A phenylalanine at the end of a helix marks this binding site on the alpha-tocopherol transfer protein of Cacopsylla melanoneura. Its aromatic ring belongs to a largely nonpolar surface of leucines, methionines and a proline, with a few polar and charged side chains among them.

The target sequence: MALIPPDTAQRKAILSAMNATEDDIDSSKKLLREWLNQNPHLPQNISDNNLYTFVVQSKNRMQKAKDWMESYYTRHLSGLPDIFANLDPADPEIQESFDIASLAVCRQMTPEGQRIQIFRLQDADASKYIPMATAKRTYMIMDIRFTEEPREGGEVVIFDMTEFSLEHLVKLTPMHVKRMIQSLKVVPLRLKKLIFINAPSMMDTLFMILKTFLDEKLKKRLYVYSGDHTNLYQHVPKHILPREYGGDDLPMTELSEYWRSRLLKARDWFLDETVQQADESKRIGDIKRRLGQDIFGVEGSFKNILID

The starting design, a 69-residue minibinder: GIREKIRELRIKKRGLERERARVRKALRDARAAGSSPAKITRIERRLILVKYDISLAAVLIEDLENQLN

A model of the two together, with the target as the first chain:
């Protein structure tokens, strides 16, 4: 049930969208590793696949790749602790989130090399719904995918609002939605489309929040349909969707259970702070800011200007 | 400008708070009168939606105030 890596055409589409060759990406990955070695507060055992992910998701823009590595490995300090802190797959809230709602990743990419994620309620009992836990497990799945998908052209995120009720809406407050939108900037995620289907009219206020807090680029990528899944066919090929949506991929629950298992198998990796988190006591930039020396914490950045 | 938008949202929020008070009274009155479960549910649903809109106005005001600072 593993994700299918991009084929030749998909890989070409990914590279074309970033105006880069494989050689460009290999060179940038080497430079990013050299930069990582100069920044001892960041985990030093980051895999080559992860470095490729930062290069590819940043579209080969080296400063953006560095900024995303910094934000990603300090995500536990992002002011969003209910999403990015205490990343234990065995946490009862995380495990229960899979019983409450399926989260599937389609095994095939779009022709553009994009991955499709689909959220759907599995249990309609709103008393069990914890929206920030569902966000947290989603980002934990992305954490694994950042190590496994060194060539990826962005994300299509689909929310199927079937069974979503007023009682669910009470729990998904405007502040929760704002924080979920803020979280999109913390990790190396390129959101290409955000699609809602089967959306009841009571969610109109929620969609106004999205339009308020999404930046202008992402607002143009928001699609809201009161209608069913057939609205997806103008956005993604039908055959790559799960069976519930008329496609050839596995049922939603099977795709979702695969990721529950993957998270549990990765538990030691999630709990290893030396891999997952920056160690702020090793930050050179903090020493430079404190001592006023001409040392840059991020290669060639204006850290001196930010210190005082 | 940003300040004018904040003023408009505060006026809207105060209006929603008044609506919340009216709906809360209607709910108390319906319960006291022994109104049908369907009527009580409809009023409860309206109260939830008004409270959600108040929360939205508050979040929007906070965001705009942060932009001024």
């Amino acid at each position: 049930m593993a994700l299918i890596p991009p084929d030749t055409a998909q890989r070409k589409a990914i590279l074309s969208a970033m105006n880069a060759t494989e050689d460009d990406i290999d060179s940038s990955k080497k430079l990013l590793r050299e930069w990582l070695n100069q920044n001892p507060h960041l985990p030093q055992n980051i895999s080559d696949n992860n470095l490729y992910t930062f290069v590819v998701q940043s579209k080969n823009r080296m400063q953006k790749a560095k900024d995303w590595m910094e934000s990603y490995y300090t995500r536990h300090l992002s002011g969003l602790p209910d999403i990015f802190a205490n990343l234990d797959p065995a946490d009862p809230e995380i495990q229960e989130s899979f019983d409450i709602a399926s989260l599937a990743v389609c095994r095939q990419m779009t022709p553009e090399g994009q991955r499709i994620q689909i959220f759907r309620l599995q249990d309609a009992d709103a008393s069990k719904y914890i929206p920030m836990a569902t966000a947290k497990r989603t980002y934990m799945i992305m954490d694994i995918r950042f190590t496994e998908e060194p060539r990826e052209g962005g994300e299509v995120v689909i929310f199927d609002m079937t069974e979503f009720s007023l009682e669910h809406l009470v729990k998904l407050t405007p502040m929760h939605v704002k924080r979920m939108i803020q979280s999109l900037k913390v990790v190396p995620l390129r959101l290409k489309k955000l699609i809602f289907i089967n959306a009841p009219s009571m969610m109109d206020t929620l969609f106004m929040i999205l339009k308020t807090f999404l930046d202008e680029k992402l607002k143009k990528r928001l699609y809201v349909y009161s209608g069913d899944h057939t609205n997806l066919y103008q956005h993604v090929p039908k055959h790559i969707l799960p069976r519930e949506y008329g496609g050839d991929d596995l049922p939603m629950t099977e795709l979702s259970e695969y990721w529950r298992s993957r998270l549990l198998k990765a538990r030691d990796w999630f709990l290893d702070e030396t891999v997952q988190q920056a160690d702020e006591s090793k930050r050179i930039g903090d020493i430079k800011r404190r001592l006023g020396q001409d040392i840059f914490g991020v290669e060639g950045s204006f850290k001196n200007i930010l210190i005082d | 400008g940003i300040r004018e938008k904040i003023r408009e949202l505060r006026i809207k929020k105060r209006g929603l708070e008044r609506e919340r008070a009216r709906v809360r009274k209607a709910l108390r009155d319906a319960r006291a009168a022994g109104s049908s479960p369907a009527k009580i549910t409809r009023i409860e649903r309206r109260l939830i939606l008004v409270k959600y809109d108040i929360s939205l106005a508050a979040v929007l005001i906070e965001d705009l105030e942060n932009q001024l600072n």

None of these binders was made or tested, so every structure and outcome is a prediction.

At the start, the binder met the target with its second helix, running from R45 against target L166 to D63 against target K178 and F213. In each trial, a script made changes to the best design so far, called the parent.

## Trial 1: R45I and D63Y

Binder R45 rested against target L166, while D63 touched F213 and formed a salt bridge with K178. The model suggested that R45I and D63Y together greatly hindered recognition of the target, and they were dropped.

The variant could not be placed reliably. Losing the negative charge opposite K178 is a plausible cause, though R45I may have contributed.

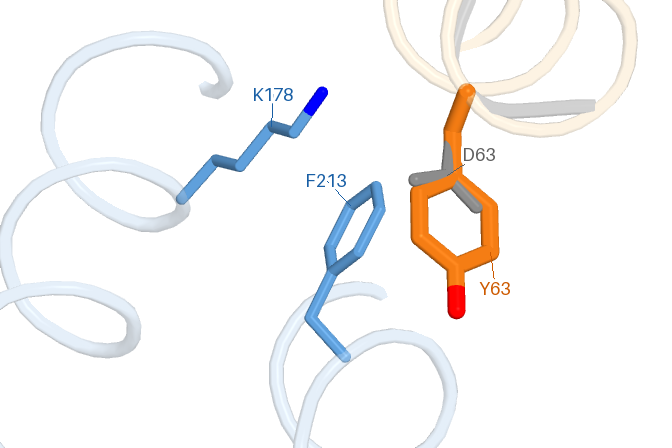
D63Y laid onto the parent's pose near target K178 and F213, with the old side chain in gray, the new one in orange and target residues in blue. The close-ups each come from a single predicted structure, whose polar contacts are dashed; the discussion ignores those that don't recur across predictions.

## Trial 2: S55V and L60F

In the second helix, binder S55 lay against target P174, and L60 against T212 and F213. The computed verdict on S55V with L60F was a large loss, so the parent stayed.

No dependable binding arrangement emerged. Both changes added nonpolar bulk and may have crowded the interface, but this pair could not show which mattered.

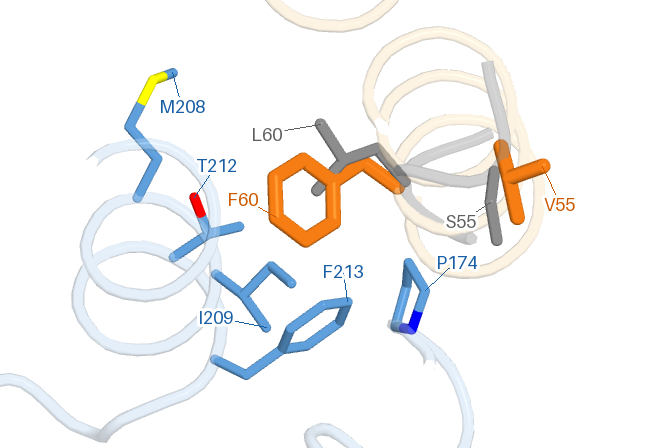
L60F and S55V with target P174, I209, T212 and F213.

## Trial 3: L60F

Here L60F came alone, replacing the leucine beside target T212 and F213. It was predicted to be detrimental to binding and was not kept.

The ring reached the same partners as the leucine, while binder Y52 lost touch with target T173. In this pose, the extra bulk apparently bought nothing. The loss was milder than in trial 2, suggesting that S55V had added harm there.

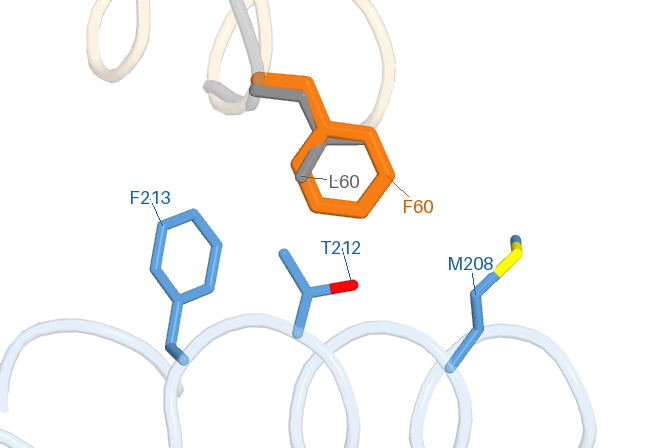
L60F beside target M208, T212 and F213.

## Trial 4: D63E

D63E lengthened the binder acid that paired with target K178 and leaned on F213. With it included, the binder was expected to underperform the parent, and aspartate stayed.

The new pose was too uncertain to read contacts from. Since glutamate keeps the charge and adds only a methylene group, the position seems sensitive to side-chain reach.

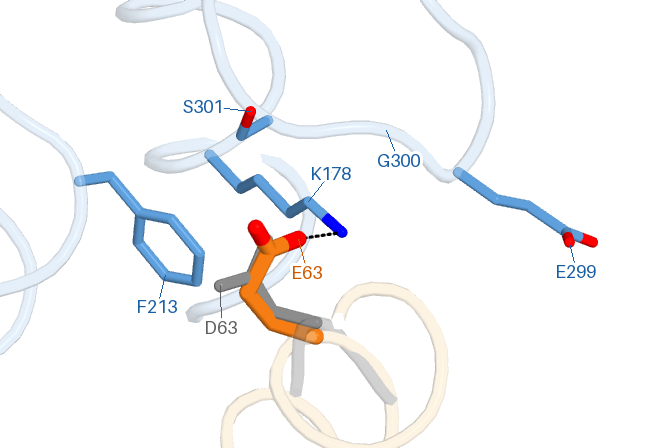
D63E with target K178, F213 and E299 to S301.

## Trial 5: S55V and E62F

S55V again replaced the serine against target P174, and E62F replaced a second-helix glutamate that only grazed M175. With both, the modelled complex seemed much more loosely bound, and neither was kept.

There was no trustworthy pose to explain why. Valine branches close to the backbone, which can be awkward in a helix, but its effect could not be separated from that of E62F.

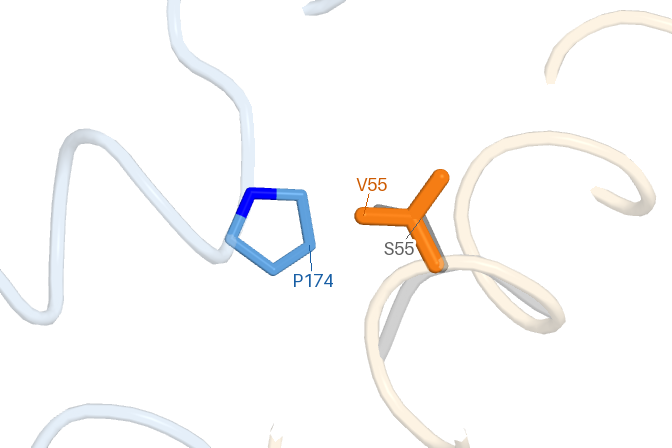
S55V laid onto the parent's pose beside target P174.

## Trial 6: N66D

N66D added a negative charge near the end of the second helix, where the asparagine had no lasting contact with the target. The model suggested that it had little effect on recognition, so the parent remained.

The aspartate found no steady partner either, probably because this position lies outside the interface.

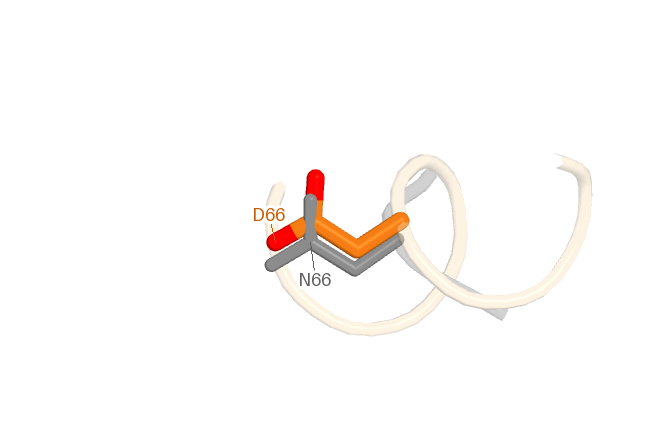
N66D, with no target residue near enough to be drawn.

## Trial 7: V59F

Binder V59 sat in the second helix against target P174, M175 and F213. For V59F, the verdict was a large predicted gain, and this design became the parent.

The phenylalanine kept P174 and M175 but traded F213 for K178, and the binder shifted. Its first helix now joined in: K5 hydrogen-bonded to the backbone of target F213 and L214, and L9 met I209. In exchange, binder Y52 left target T205, D53 lost its hydrogen bond to that threonine, and S55 eased away from P174.

An aromatic face suits proline, methionine and the hydrocarbon stem of lysine. The gain probably reflected both that local fit and a pose that engaged both helices.

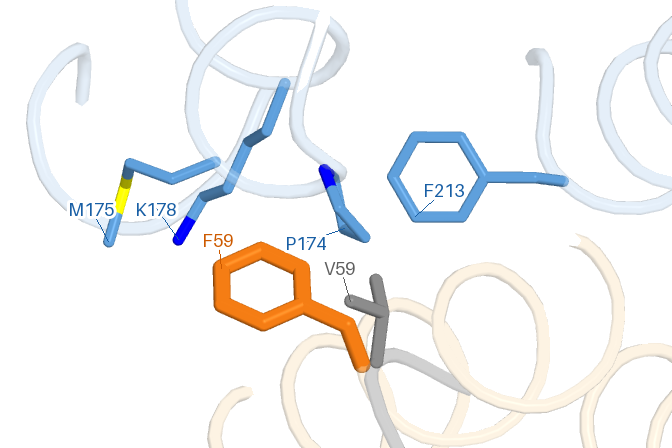
V59F among target P174, M175, K178 and F213.

## Trial 8: D53M

In the new parent, binder D53 still rested on target T205. D53M was predicted to be about neutral for binding and was not carried forward.

Methionine touched T205, L206 and I209, but binder Y52 lost its contact with L206. The added packing may simply have offset what its neighbor gave up.

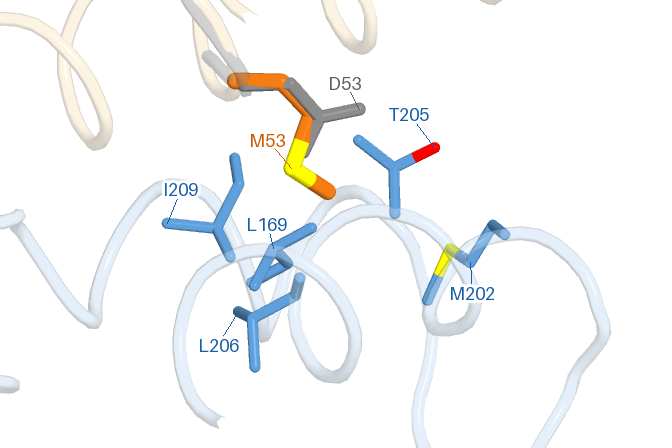
D53M with target M202, T205, L206 and I209.

## Trial 9: S55L and L64M

Binder S55 now only brushed target P174, while L64, farther along the helix, lay against F213. Carrying S55L and L64M, the binder was expected to fall far short of the parent, and both were discarded.

L55 gained no real hold on P174, and M64 had no stable partner. Binder K5 lost its backbone hydrogen bonds and L9 left target T212, although D53 regained its hydrogen bond to T205 and L60 reached I209. A weaker grip around F213 is a likely explanation, with either change possibly responsible.

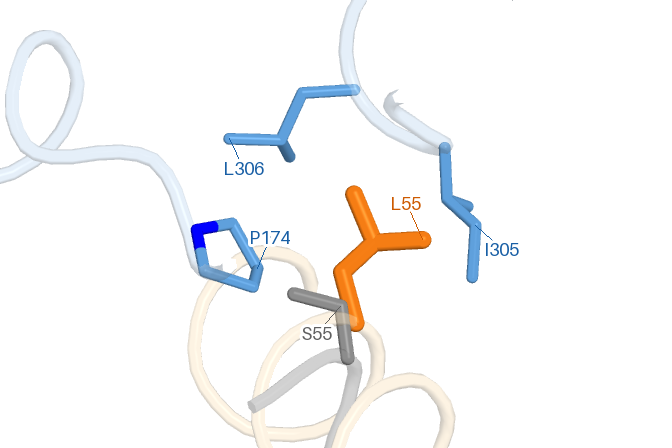
S55L near target P174, I305 and L306.

## Trial 10: R24K and F59V

R24K altered a first-helix residue with no regular target contact, and F59V removed the ring from target P174, M175 and K178. With these changes, the predicted complex seemed far looser, so the parent kept R24 and F59.

K24 made no steady contact either. The binder shifted, recovering its earlier contacts with T205 and P174 while losing those that K5 and L9 had gained. This mirrored trial 7, pointing to F59V as the likely cause.

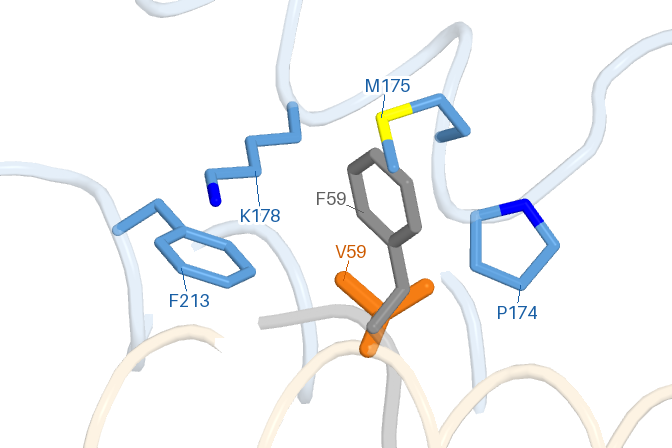
F59V among target P174, M175, K178 and F213.

## Trial 11: E8K and L49Y

Binder E8, in the first helix, skimmed target T212, and L49, in the second, nestled against L166 and M202. The model suggested that E8K with L49Y severely hindered recognition, and the pair was dropped.

The binder's placement became uncertain. Tyrosine may have been too large for the leucine's space, or the charge reversal may have been costly beside the binder's own K5 and K12.

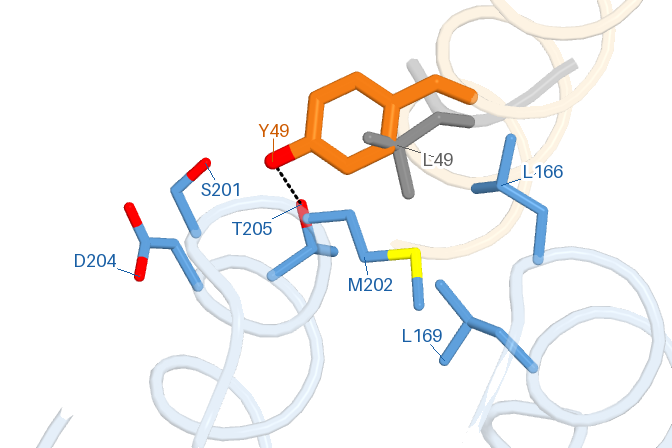
L49Y with target L166, L169, M202 and T205.

## Trial 12: K5M and E8I

K5M replaced the lysine bonded to the backbone of target F213 and L214, and E8I replaced the glutamate at the edge of T212. The computed verdict was neutral, leaving the parent in place.

M5 lost the hydrogen bonds and only grazed T212 and F213, whereas I8 settled against T212. Either the new packing compensated, or those bonds were worth less than they looked.

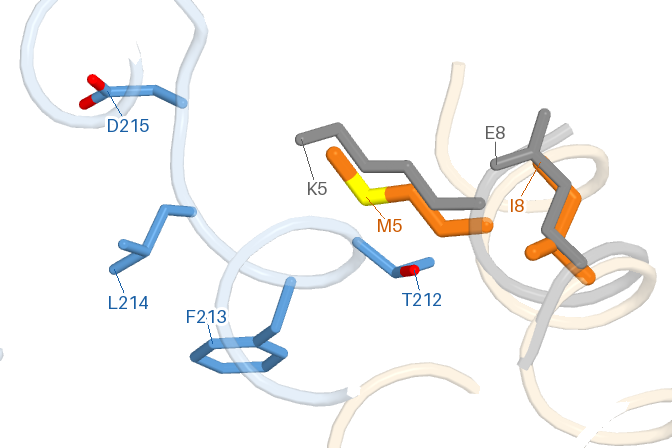
K5M and E8I beside target T212, F213, L214 and D215.

## Trial 13: K12M and L60F

Binder K12, in the first helix, leaned on target M208, and L60 touched F213. Together, K12M and L60F were predicted to be beneficial for binding, and the variant became the new parent.

M12 touched both M208 and I209, while F60 reached I209, L210 and F213. Both side chains suit this greasy stretch of helix. L60F alone had fared worse in trial 3, so the shift that came with F59 may have made room for the ring. It was not tried alone in this pose, however, and the credit belongs to the pair.

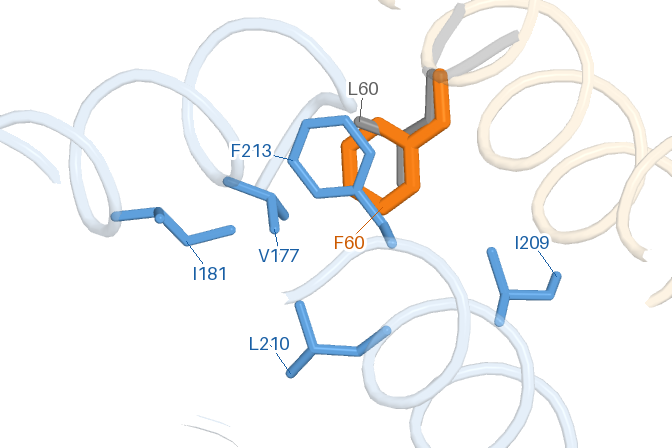
L60F among target V177, I181, I209, L210 and F213.

## Trial 14: Y52W

Binder Y52 lay among target L169, V170, L172 and L206, and hydrogen-bonded to the L172 backbone. With Y52W included, the binder was expected to track the parent closely, and tyrosine stayed.

Tryptophan also bonded to that backbone, and it pressed against L169, V170, V177 and L206. One large aromatic side chain apparently did the job of the other.

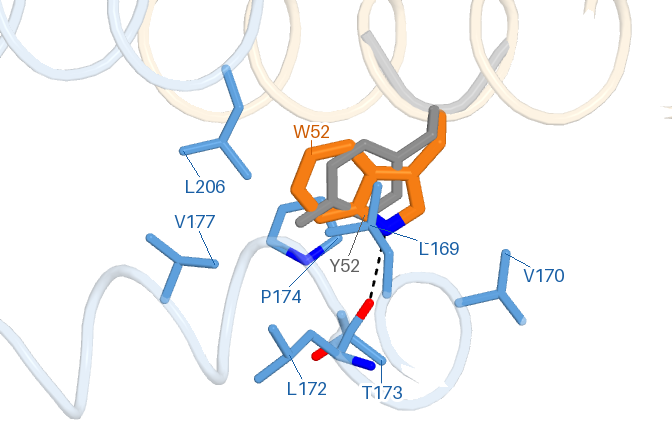
Y52W with target L169, V170, L172, V177 and L206.

## Trial 15: S55N

S55N put a larger polar side chain where binder S55 made only glancing contact with target P174. With it, the modelled complex seemed about as tightly bound, and the parent was unchanged.

Asparagine hardly reached P174 either. A modest polar residue appears to be tolerated at this margin of the interface.

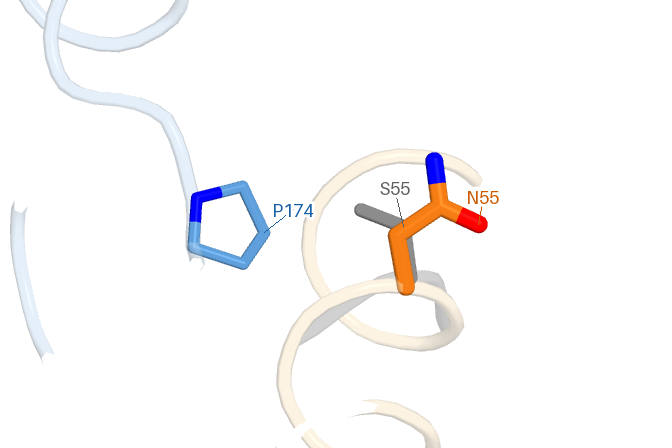
S55N beside target P174.

## Trial 16: K5H and E8Y

Binder K5 held the backbone of target F213 and L214, and E8 now rested on T212. The model suggested that K5H with E8Y hindered recognition, so neither was adopted.

The binder took a different pose. H5 touched target D204 and hydrogen-bonded to T205, while Y8 lay against L166, L169 and M202, a patch previously covered by the second helix. The new rings may have favored a competing, less effective arrangement.

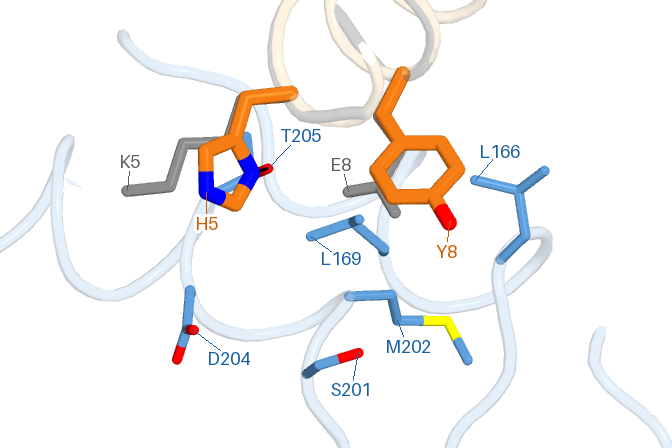
K5H and E8Y, with the parent laid onto the new pose, near target L166, L169, M202, D204 and T205.

## Trial 17: Y52M

Y52M removed the binder ring that met target L169, V170, L172 and L206, along with its hydrogen bond to the L172 backbone. The predicted verdict was neutral, and the parent stood.

Methionine kept only L169 and V170. Elsewhere, binder L49 lost target L166, and K5 gained a hydrogen bond to the T212 backbone. The contacts do not fully explain the tie, but neither the ring nor its hydrogen bond seemed essential.

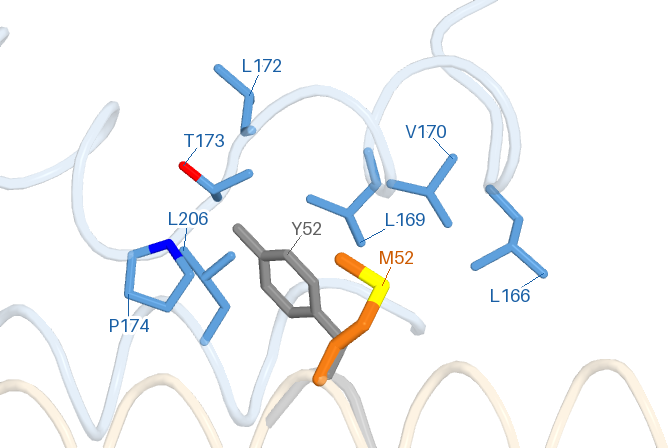
Y52M with target L166, L169, V170, L172 and L206.

## What the predictions favor

The best design came from trial 13. It carried K12M, V59F and L60F, and was predicted to bind far better than the start, with a confidently modelled interface.

Its sequence: GIREKIRELRIMKRGLERERARVRKALRDARAAGSSPAKITRIERRLILVKYDISLAAFFIEDLENQLN

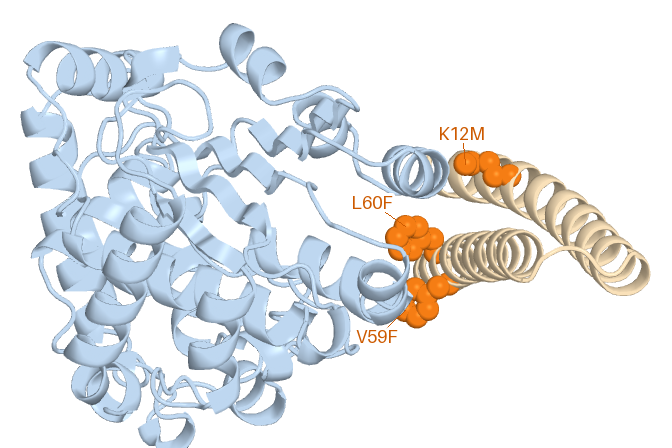
The whole final complex, with the target in pale blue, the binder in pale orange and side chains that differ from the start as orange spheres.

The predictions favor a binder that lays both helices on this nonpolar surface. The clearest preference is for phenylalanine at binder position 59, against target P174, M175 and K178. With that ring present, M12 and F60 are favored as a pair, covering target M208, I209, L210 and F213. Binder leucines 9, 16, 49, 56 and 64 extend the oily face, though none was changed alone.

Position 63 appears to prefer a short acid opposite target K178. Position 52 is more forgiving, accepting tyrosine, tryptophan or methionine against L169 and V170, and positions 53, 55 and 66 tolerated methionine, asparagine and aspartate respectively.

The predictions argue against shrinking F59 back to valine, lengthening D63, or adding F60 alone to the starting pose. Valine or leucine at 55, methionine at 64, tyrosine at 49, and rings at 5 and 8 also deserve caution, although each was seen only alongside another change.